Side-chain preferences at a nanobody interface with an MpsC domain

The nanobody covers a patch of helix and loop where nonpolar side chains lie among charged and polar ones. This surface belongs to a Na+-translocating membrane potential-generating system MpsC domain-containing protein from Cyanobacteriota, of which the sequence may be one domain. All structures and affinity changes described here are predictions, with no experimental measurement behind them.

Target sequence: MNSSALPTRGQLERTLSQRVQAFYRTQLGHQPSRVQCYIADGKITIVLEDSITKPEQLLMENGQEQLAEKVRSDLDKALHPQLSTMIQEIVGIKVVDIFSDATFDTGRSGTIVVLEEAPQLRESQPKRSREENAGVSDE

Starting nanobody: QVQLVESGGGLVQAEGSLRLSCLVSGDLFNFNVMGWYRQAPGKQREFVARIFRSGSTDYADSVRGRFTISKDNSKKTLYLQMGSLQPEDTAVYYCRLFYPGEYWGQGTQVTVSS

The predicted pose of the binder on its target:
């Protein structure tokens, strides 16, 4: 069935999280400890925990914070084309823009992906309503 | 169930042309990103071209300007028009369907002789 073949938002978000985590492990040799992906309309928000690589960490430990920040920025820019390609294949919608930033204090990075349109999704089944039970009696 | 069946491969001389077809069974054709990948002997499978549901397209740099991806929704068929073929284009070409899910065809051999 056409609509039953579509993923729910949660299913797609979980797929994105798993693939993004593997992507960073493969590309940077460092796996984030957690990846959270959220889809809202035509945008995807990606939050990585523990995203700072060992070379960046070494620069920070040696007081070269500005260099570490530039390394992160340049790595993100270099990775954006490949990340965009992977995301397009997963969600089925062309990526039209992508931005990233990171905070070294907490080791988090965030990326916003702007899509050409919202992904097509199967709506999750609502939880059963108590209104049905309120109208039912053993009469 | 979704099935992908490629056809149109064969032997062609350098600078020649071929058109590959991929027939998609089922009702998922209109909801998916579709594409072509290829694999030469001893090499990893590589991206060639893709077309989005919107009609937008992407191409690998190595084929840009020589290959054209298109689809015909009424025939549930994806096409790859390959022009100016060179020996390095020799490979098994695979049709791939993305979202929802991931599906591959069995491949069609393209051999370009010098």
């Amino acid at each position: 069935m056409n609509s039953s073949a579509l993923p729910t938002r949660g299913q797609l978000e979980r797929t994105l999280s798993q693939r993004v985590q593997a992507f960073y492990r493969t590309q940077l040799g460092h796996q984030p400890s957690r990846v959270q992906c959220y889809i809202a309309d035509g945008k995807i928000t990606i939050v990585l925990e523990d995203s700072i690589t060992k070379p960046e960490q070494l620069l920070m430990e040696n007081g070269q914070e500005q260099l570490a920040e530039k390394v992160r920025s340049d790595l993100d820019k270099a990775l954006h084309p490949q990340l965009s390609t992977m995301i397009q294949e997963i969600v089925g919608i062309k990526v039209v823009d992508i931005f990233s930033d990171a905070t070294f204090d907490t080791g988090r990075s965030g990326t916003i992906v702007v899509l050409e349109e919202a992904p097509q999704l199967r709506e999750s089944q609502p939880k059963r309503s108590r209104e049905e039970n309120a109208g039912v009696s053993d009469e | 169930q979704v099935q992908l069946v490629e056809s149109g491969g064969g032997l062609v001389q350098a600078e020649g042309s071929l058109r590959l077809s991929c027939l998609v069974s089922g009702d998922l054709f209109n909801f998916n990103v579709m594409g072509w990948y290829r694999q030469a002997p001893g090499k990893q499978r590589e991206f060639v071209a893709r077309i989005f549901r919107s009609g937008s397209t992407d191409y690998a740099d190595s084929v840009r300007g020589r290959f054209t991806i298109s689809k015909d929704n009424s025939k549930k068929t994806l096409y790859l028009q390959m022009g100016s073929l060179q020996p390095e284009d020799t490979a098994v070409y695979y049709c791939r369907l993305f979202y929802p899910g991931e599906y591959w065809g069995q491949g069609t051999q393209v051999t370009v002789s010098s």

Numbering is sequential along each chain and follows no antibody scheme. Mutations are always in the binder, and each design is made from, and compared with, the best design so far.

The first design combines p.Phe31Leu in CDR1 with p.Asp58Asn in CDR2. Phe31 grazes target Asn2, while Asp58 hydrogen-bonds to target Gln88 and forms a salt bridge with Lys94. Predicted affinity is essentially unchanged, and the starting sequence stays. Leu31 has no stable contact, and neutral Asn58 keeps only the hydrogen bond, suggesting that the salt bridge is dispensable here.

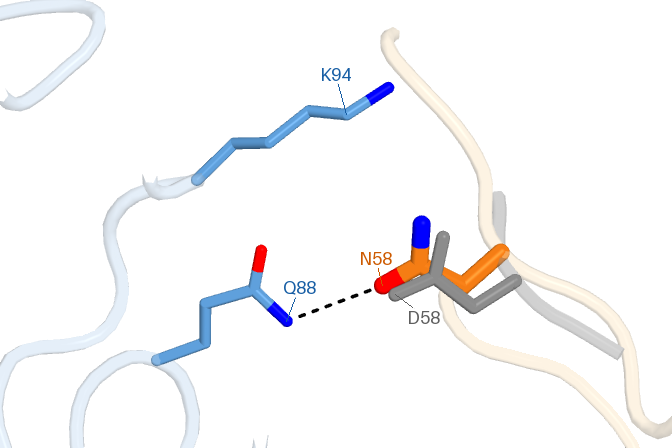
The p.Asp58Asn mutation beside target Gln88 and Lys94, with the old side chain gray, the new one orange and target residues blue. Each close-up shows one of several predicted models, with close polar atoms joined by dashes; only those that persist from model to model count as bonds in the text.

In CDR2, p.Phe52Ser removes a ring that rests against target Gln88, Ile93 and Lys94. This is expected to reduce affinity and is set aside. No reliable binding pose emerges, but serine is probably too small and polar to cover the same surface.

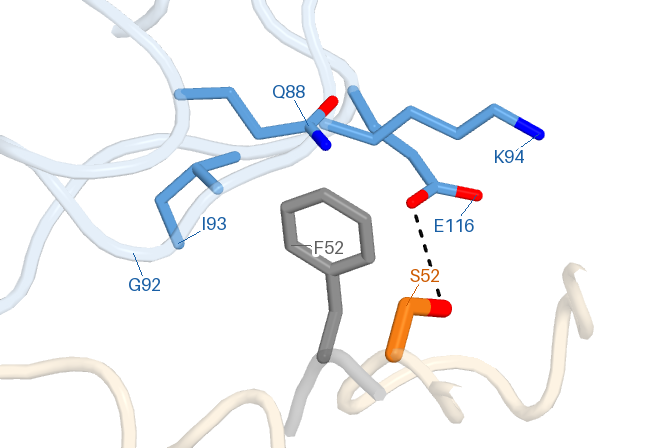
The p.Phe52Ser mutation with target Gln88, Gly92, Ile93, Lys94 and Glu116.

The same ring is replaced by p.Phe52Thr, together with p.Pro100Val at a CDR3 proline lying against target Ala5 and Leu6. The pair is expected to reduce affinity and is dropped. The pose is again uncertain. Losing the ring may be enough to explain this, although the valine's part is unresolved.

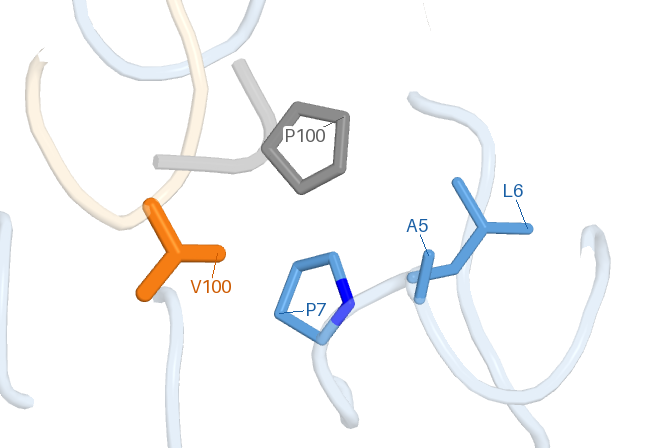
The p.Pro100Val mutation, laid onto the earlier pose, near target Ala5, Leu6 and Pro7.

Another design joins p.Asp58Ser, at the partner of target Gln88 and Lys94, to p.Tyr99Gln. In CDR3, Tyr99 contacts target Pro7, Val91 and Gly92 and hydrogen-bonds to the Gln120 backbone. Reduced affinity is expected, and neither mutation is kept. The complex cannot be placed with confidence; flexible, polar glutamine may be a poor substitute for a ring on this nonpolar patch.

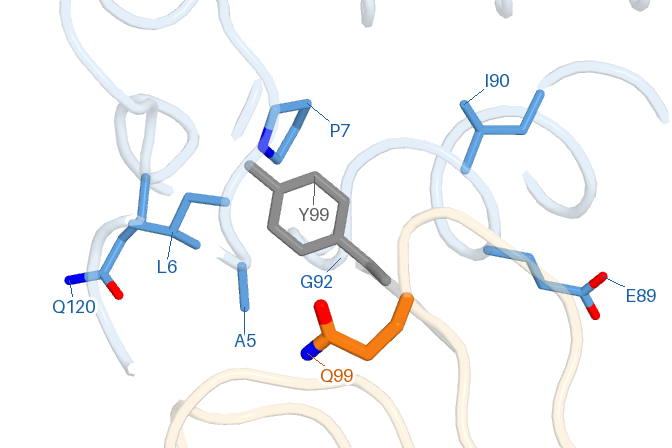
The p.Tyr99Gln mutation, laid onto the earlier pose, with target Leu6, Pro7, Gly92 and Gln120 among the surrounding residues.

The mutation p.Val33Leu lengthens a CDR1 side chain that touches target Gly92. It is expected to enhance affinity greatly, giving a new best design so far. Leu33 reaches both Glu89 and Gly92, and binder Arg53 gains contact with target Glu117. Meanwhile, binder Tyr37 and Arg96 lose their polar bonds to Glu89, and Asp58 its salt bridge. Fuller packing beside a glycine, which has no side chain to fill the space, plausibly outweighs these losses.

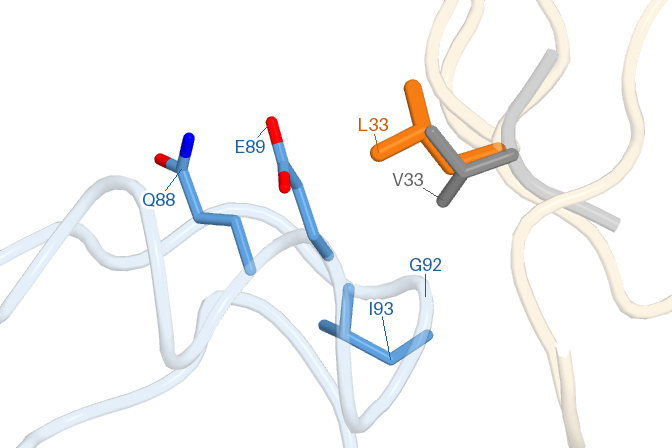
The p.Val33Leu mutation with target Gln88, Glu89, Gly92 and Ile93.

Next, p.Phe31Val accompanies p.Tyr99Phe. Phe31 now lies against target Met1, Leu6 and Gln120, while Tyr99 contacts Leu6, Pro7, Leu12, Val91, Gly92 and Gln120 and retains its hydrogen bond. The combination is expected to reduce affinity and is discarded. Val31 reaches only Gln120, Phe99 keeps Leu6, Pro7 and Val91 without the hydrogen bond, and Arg53 leaves Glu117. Thinner coverage by both side chains is a likely cause.

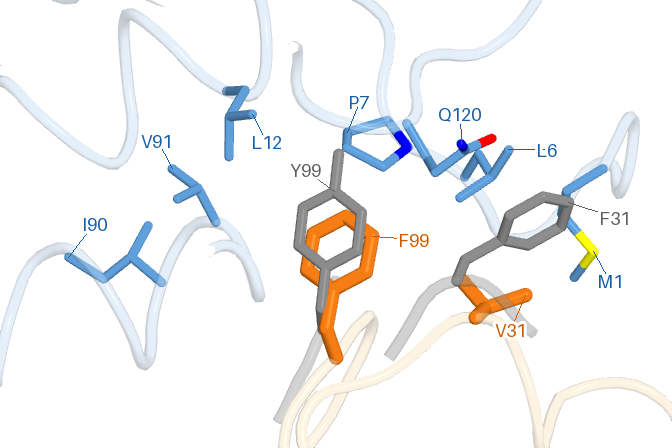
The p.Tyr99Phe and p.Phe31Val mutations near target Met1, Leu6, Pro7, Val91 and Gln120.

Removal of the same hydrogen-bonding hydroxyl by p.Tyr99Phe is then paired with p.Asn32Ala, at a CDR1 residue that just brushes target Gly92. Enhanced affinity is expected, and both mutations enter the best design so far. Ala32 makes no lasting contact, Phe99 covers Leu6, Pro7, Val91, Gly92 and Gln120, and Asp58 regains its salt bridge. The source of the gain is unclear, but the contrast with the preceding design suggests that the valine was costly, the alanine helpful, or both.

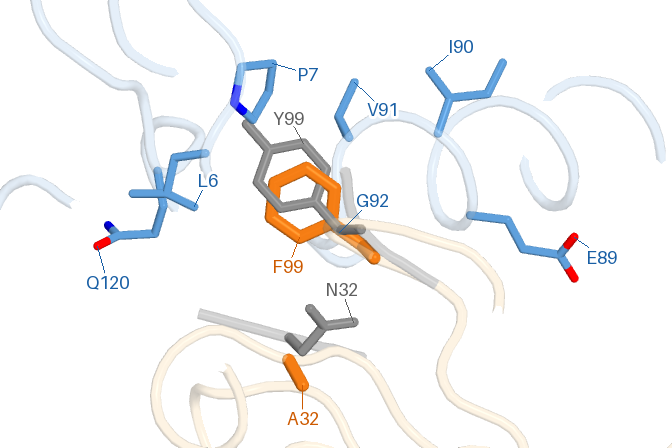
The p.Tyr99Phe and p.Asn32Ala mutations near target Leu6, Pro7, Val91, Gly92 and Gln120.

Within CDR3, p.Arg96His replaces an arginine in marginal contact with target Glu89, and p.Phe99Tyr restores the hydroxyl to the ring beside Pro7 and Val91. Little change in affinity is expected, so neither is adopted. His96 has no persistent partner. Tyr99 recovers the Gln120 backbone bond and adds Leu12 and Ile90 while losing Leu6. The bond may merely repay the cost of removing water from the hydroxyl.

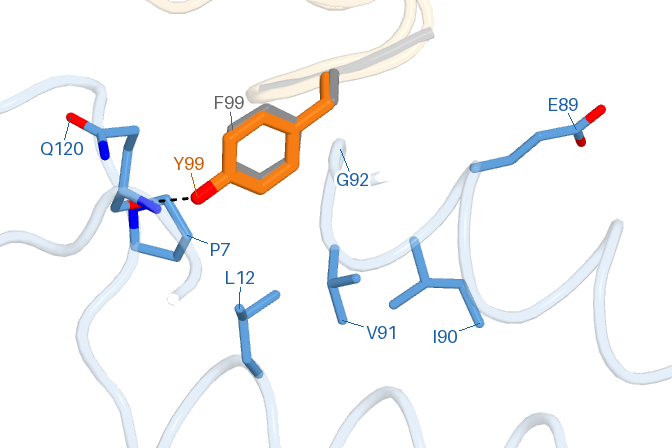
The p.Phe99Tyr mutation near target Pro7, Leu12, Ile90, Val91 and Gln120.

In the same loop, p.Phe98Ser and p.Pro100Ile alter residues resting on target Glu89 and Leu6, respectively. Together they are expected to enhance affinity, and both are carried forward. Ser98 still touches Glu89 and hydrogen-bonds to its backbone. Ile100 contacts Pro7, and its backbone bonds to Arg19 and the Ile90 backbone. Binder Arg53 gains a backbone bond with Gly92, although other contacts lapse, including the salt bridge from binder Arg50 to Glu89. Replacing proline frees an amide hydrogen and may let the loop settle along the target backbone, but neither mutation can be credited alone.

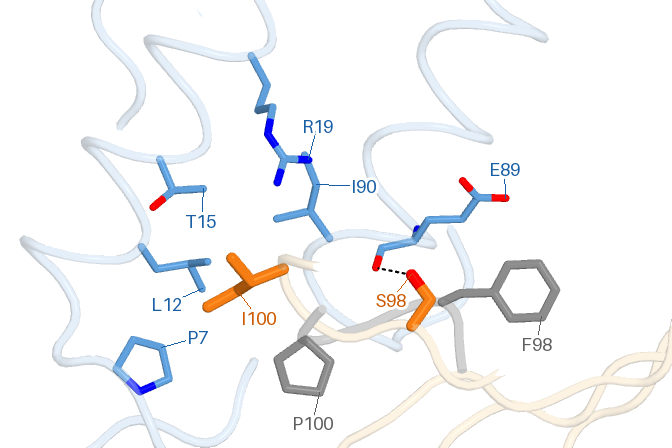
The p.Pro100Ile and p.Phe98Ser mutations near target Pro7, Arg19, Glu89 and Ile90, with the old binder laid onto the new pose.

The pair p.Phe52Ile and p.Arg53His changes adjacent CDR2 residues. Phe52 covers target Gln88, Ile93 and Lys94, while Arg53 has its Gly92 backbone bond and a salt bridge to Glu117. This design is expected to reduce affinity sharply and is abandoned. It yields no dependable pose. Isoleucine lacks the ring's flat face and histidine lacks arginine's reach and steady charge, so either could contribute.

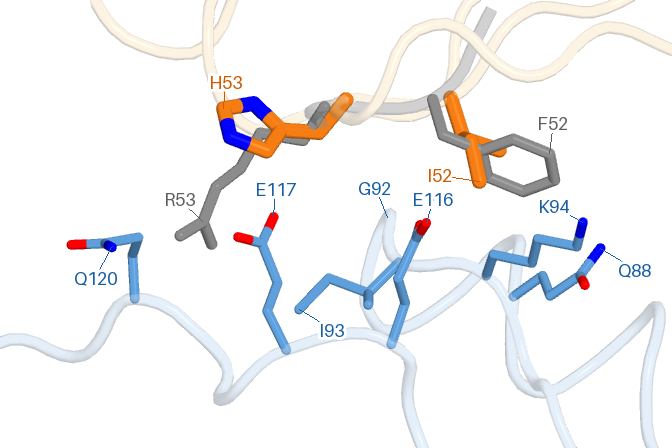
The p.Arg53His and p.Phe52Ile mutations near target Gln88, Gly92, Ile93, Lys94 and Glu117.

With p.Asp58Glu, the acid paired with target Lys94 grows by one carbon. Affinity is expected to stay about level, and aspartate is retained. Glu58 makes the same salt bridge, presumably because the flexible lysine accommodates either length.

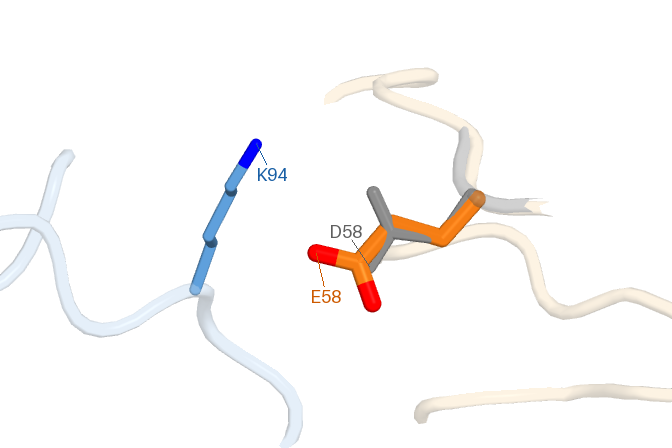
The p.Asp58Glu mutation beside target Lys94.

The following design combines p.Ala32Tyr, at a site of faint contact with target Gly92, and p.Phe99Tyr, whose ring now rests on Pro7 and Val91. It is expected to reduce affinity and is not kept. Tyr32 finds no steady partner, Tyr99 adds Leu6 and the Gln120 backbone bond, and binder Phe31 loses target Ser3. Since Tyr99 was tolerated earlier, bulk at position 32 may be disturbing CDR1, though this is not tested alone.

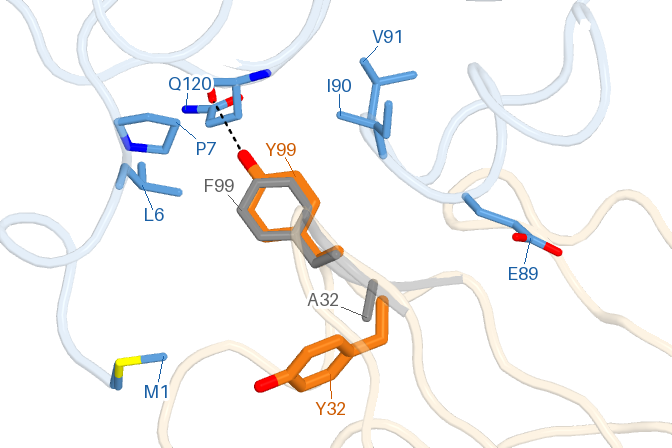
The p.Phe99Tyr and p.Ala32Tyr mutations near target Leu6, Pro7, Val91 and Gln120.

Two CDR3 residues without stable target contacts are changed by p.Gly101Asp and p.Glu102Ser. The pair is expected to enhance affinity and becomes part of the best design so far. Asp101 forms a salt bridge with target Arg19, Ser102 makes no regular contact, and Ile100 loses Pro7. Shifting the negative charge to within reach of the arginine is the likeliest explanation, although the two mutations are not separated.

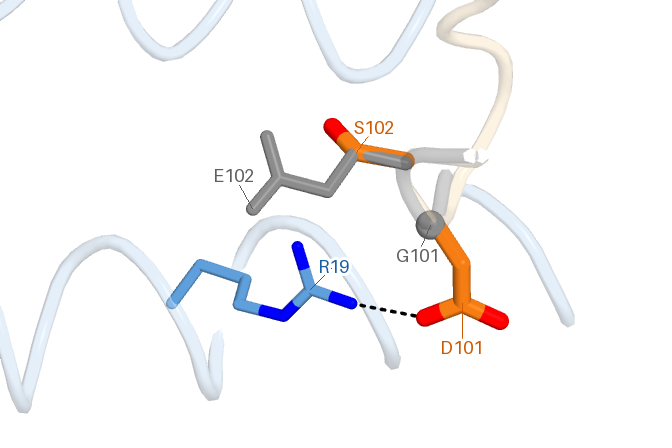
The p.Gly101Asp and p.Glu102Ser mutations with target Arg19.

Aliphatic side chains are introduced by p.Arg53Leu and p.Phe99Val. Arg53 bonds to target Gly92, Glu117 and Gln120, and Phe99 covers Leu6, Pro7 and Val91. A large reduction in affinity is expected, and both are rejected. Leu53 touches only Ile93 and Val99 only Pro7. New packing by binder Leu28 and Ile100 apparently cannot offset the loss of both polar bonds and an aromatic face.

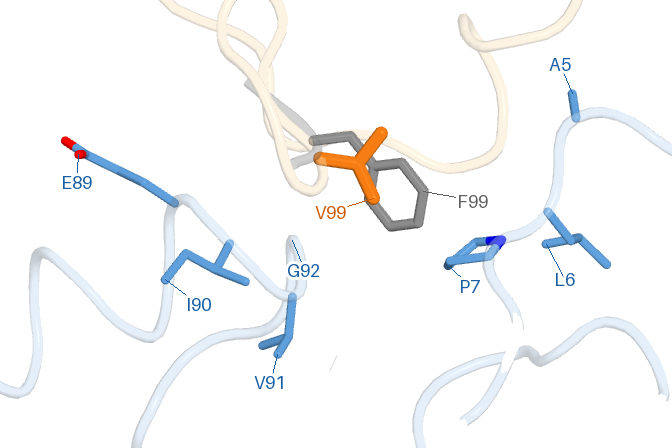
The p.Phe99Val mutation near target Leu6, Pro7, Ile90 and Val91.

In CDR1, p.Phe31Tyr adds a hydroxyl to the ring contacting target Ser3, Leu6 and Gln120. No appreciable change in affinity is expected, and phenylalanine stays. Tyr31 keeps Leu6 and Gln120 but loses Ser3, suggesting that the shared ring does the useful work.

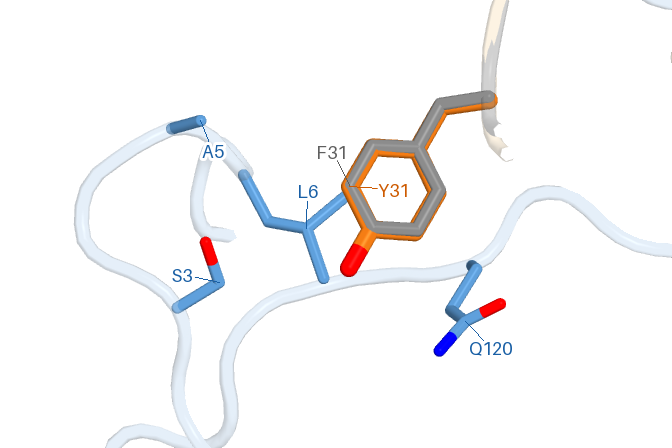
The p.Phe31Tyr mutation with target Ser3, Ala5, Leu6 and Gln120.

Larger side chains come with p.Ala32His and p.Ile100Trp. Ala32 skims target Gly92, while the Ile100 backbone bonds to Arg19 and Ile90. This combination is expected to reduce affinity substantially and is not adopted. His32 has no stable contact. Trp100 spreads over Pro7, Gln11, Leu12 and Thr15, hydrogen-bonds to Thr15 and keeps the Ile90 bond, but loses Arg19. Despite some gains elsewhere, binder Arg53 and Ser56 lose their bonds to target Gly92 and Glu116. Bulk at either site may shift the binder out of register.

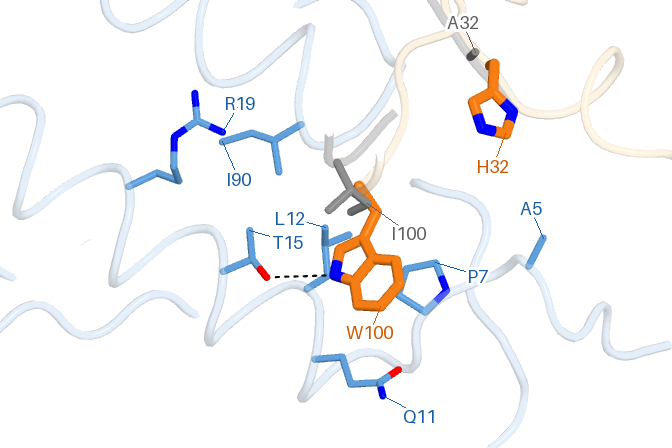
The p.Ile100Trp and p.Ala32His mutations near target Pro7, Gln11, Leu12, Thr15, Arg19 and Ile90.

The best design overall carries p.Asn32Ala, p.Val33Leu, p.Phe98Ser, p.Tyr99Phe, p.Pro100Ile, p.Gly101Asp and p.Glu102Ser. Its interface is modelled with confidence, and its predicted affinity is far above that of the starting nanobody.

Final nanobody: QVQLVESGGGLVQAEGSLRLSCLVSGDLFNFALMGWYRQAPGKQREFVARIFRSGSTDYADSVRGRFTISKDNSKKTLYLQMGSLQPEDTAVYYCRLSFIDSYWGQGTQVTVSS

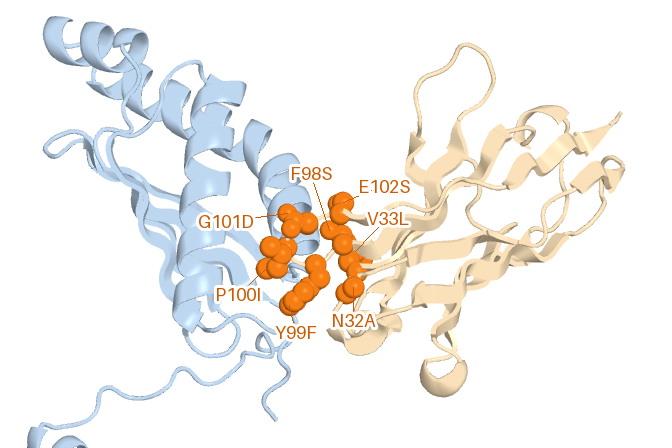
The whole final complex, with the target pale blue, the binder pale orange and side chains that differ from the start as orange spheres.

The predictions favor a binder that packs closely along target Gln88 to Lys94. Leucine at binder position 33 is the clearest single gain, and every design lacking Phe52 fares worse. Aromatic rings at binder positions 99 and 31 suit the patch around target Leu6, with no consistent advantage from a tyrosine hydroxyl. Ser98 and Ile100, favored as a pair, hydrogen-bond to the target backbone at Glu89 and Ile90.

Around this core, the predictions favor complementary polar groups: binder Arg53 toward target Glu117, Asp101 toward Arg19, and Ser54 and Ser56, left unvaried, toward Glu116. Binder positions 58 and 96 appear more tolerant. The changes to avoid, mostly inferred from paired mutations, are removing the rings at 52 or 99, shrinking 31 to valine, replacing Arg53, and placing bulky rings at 32 or 100.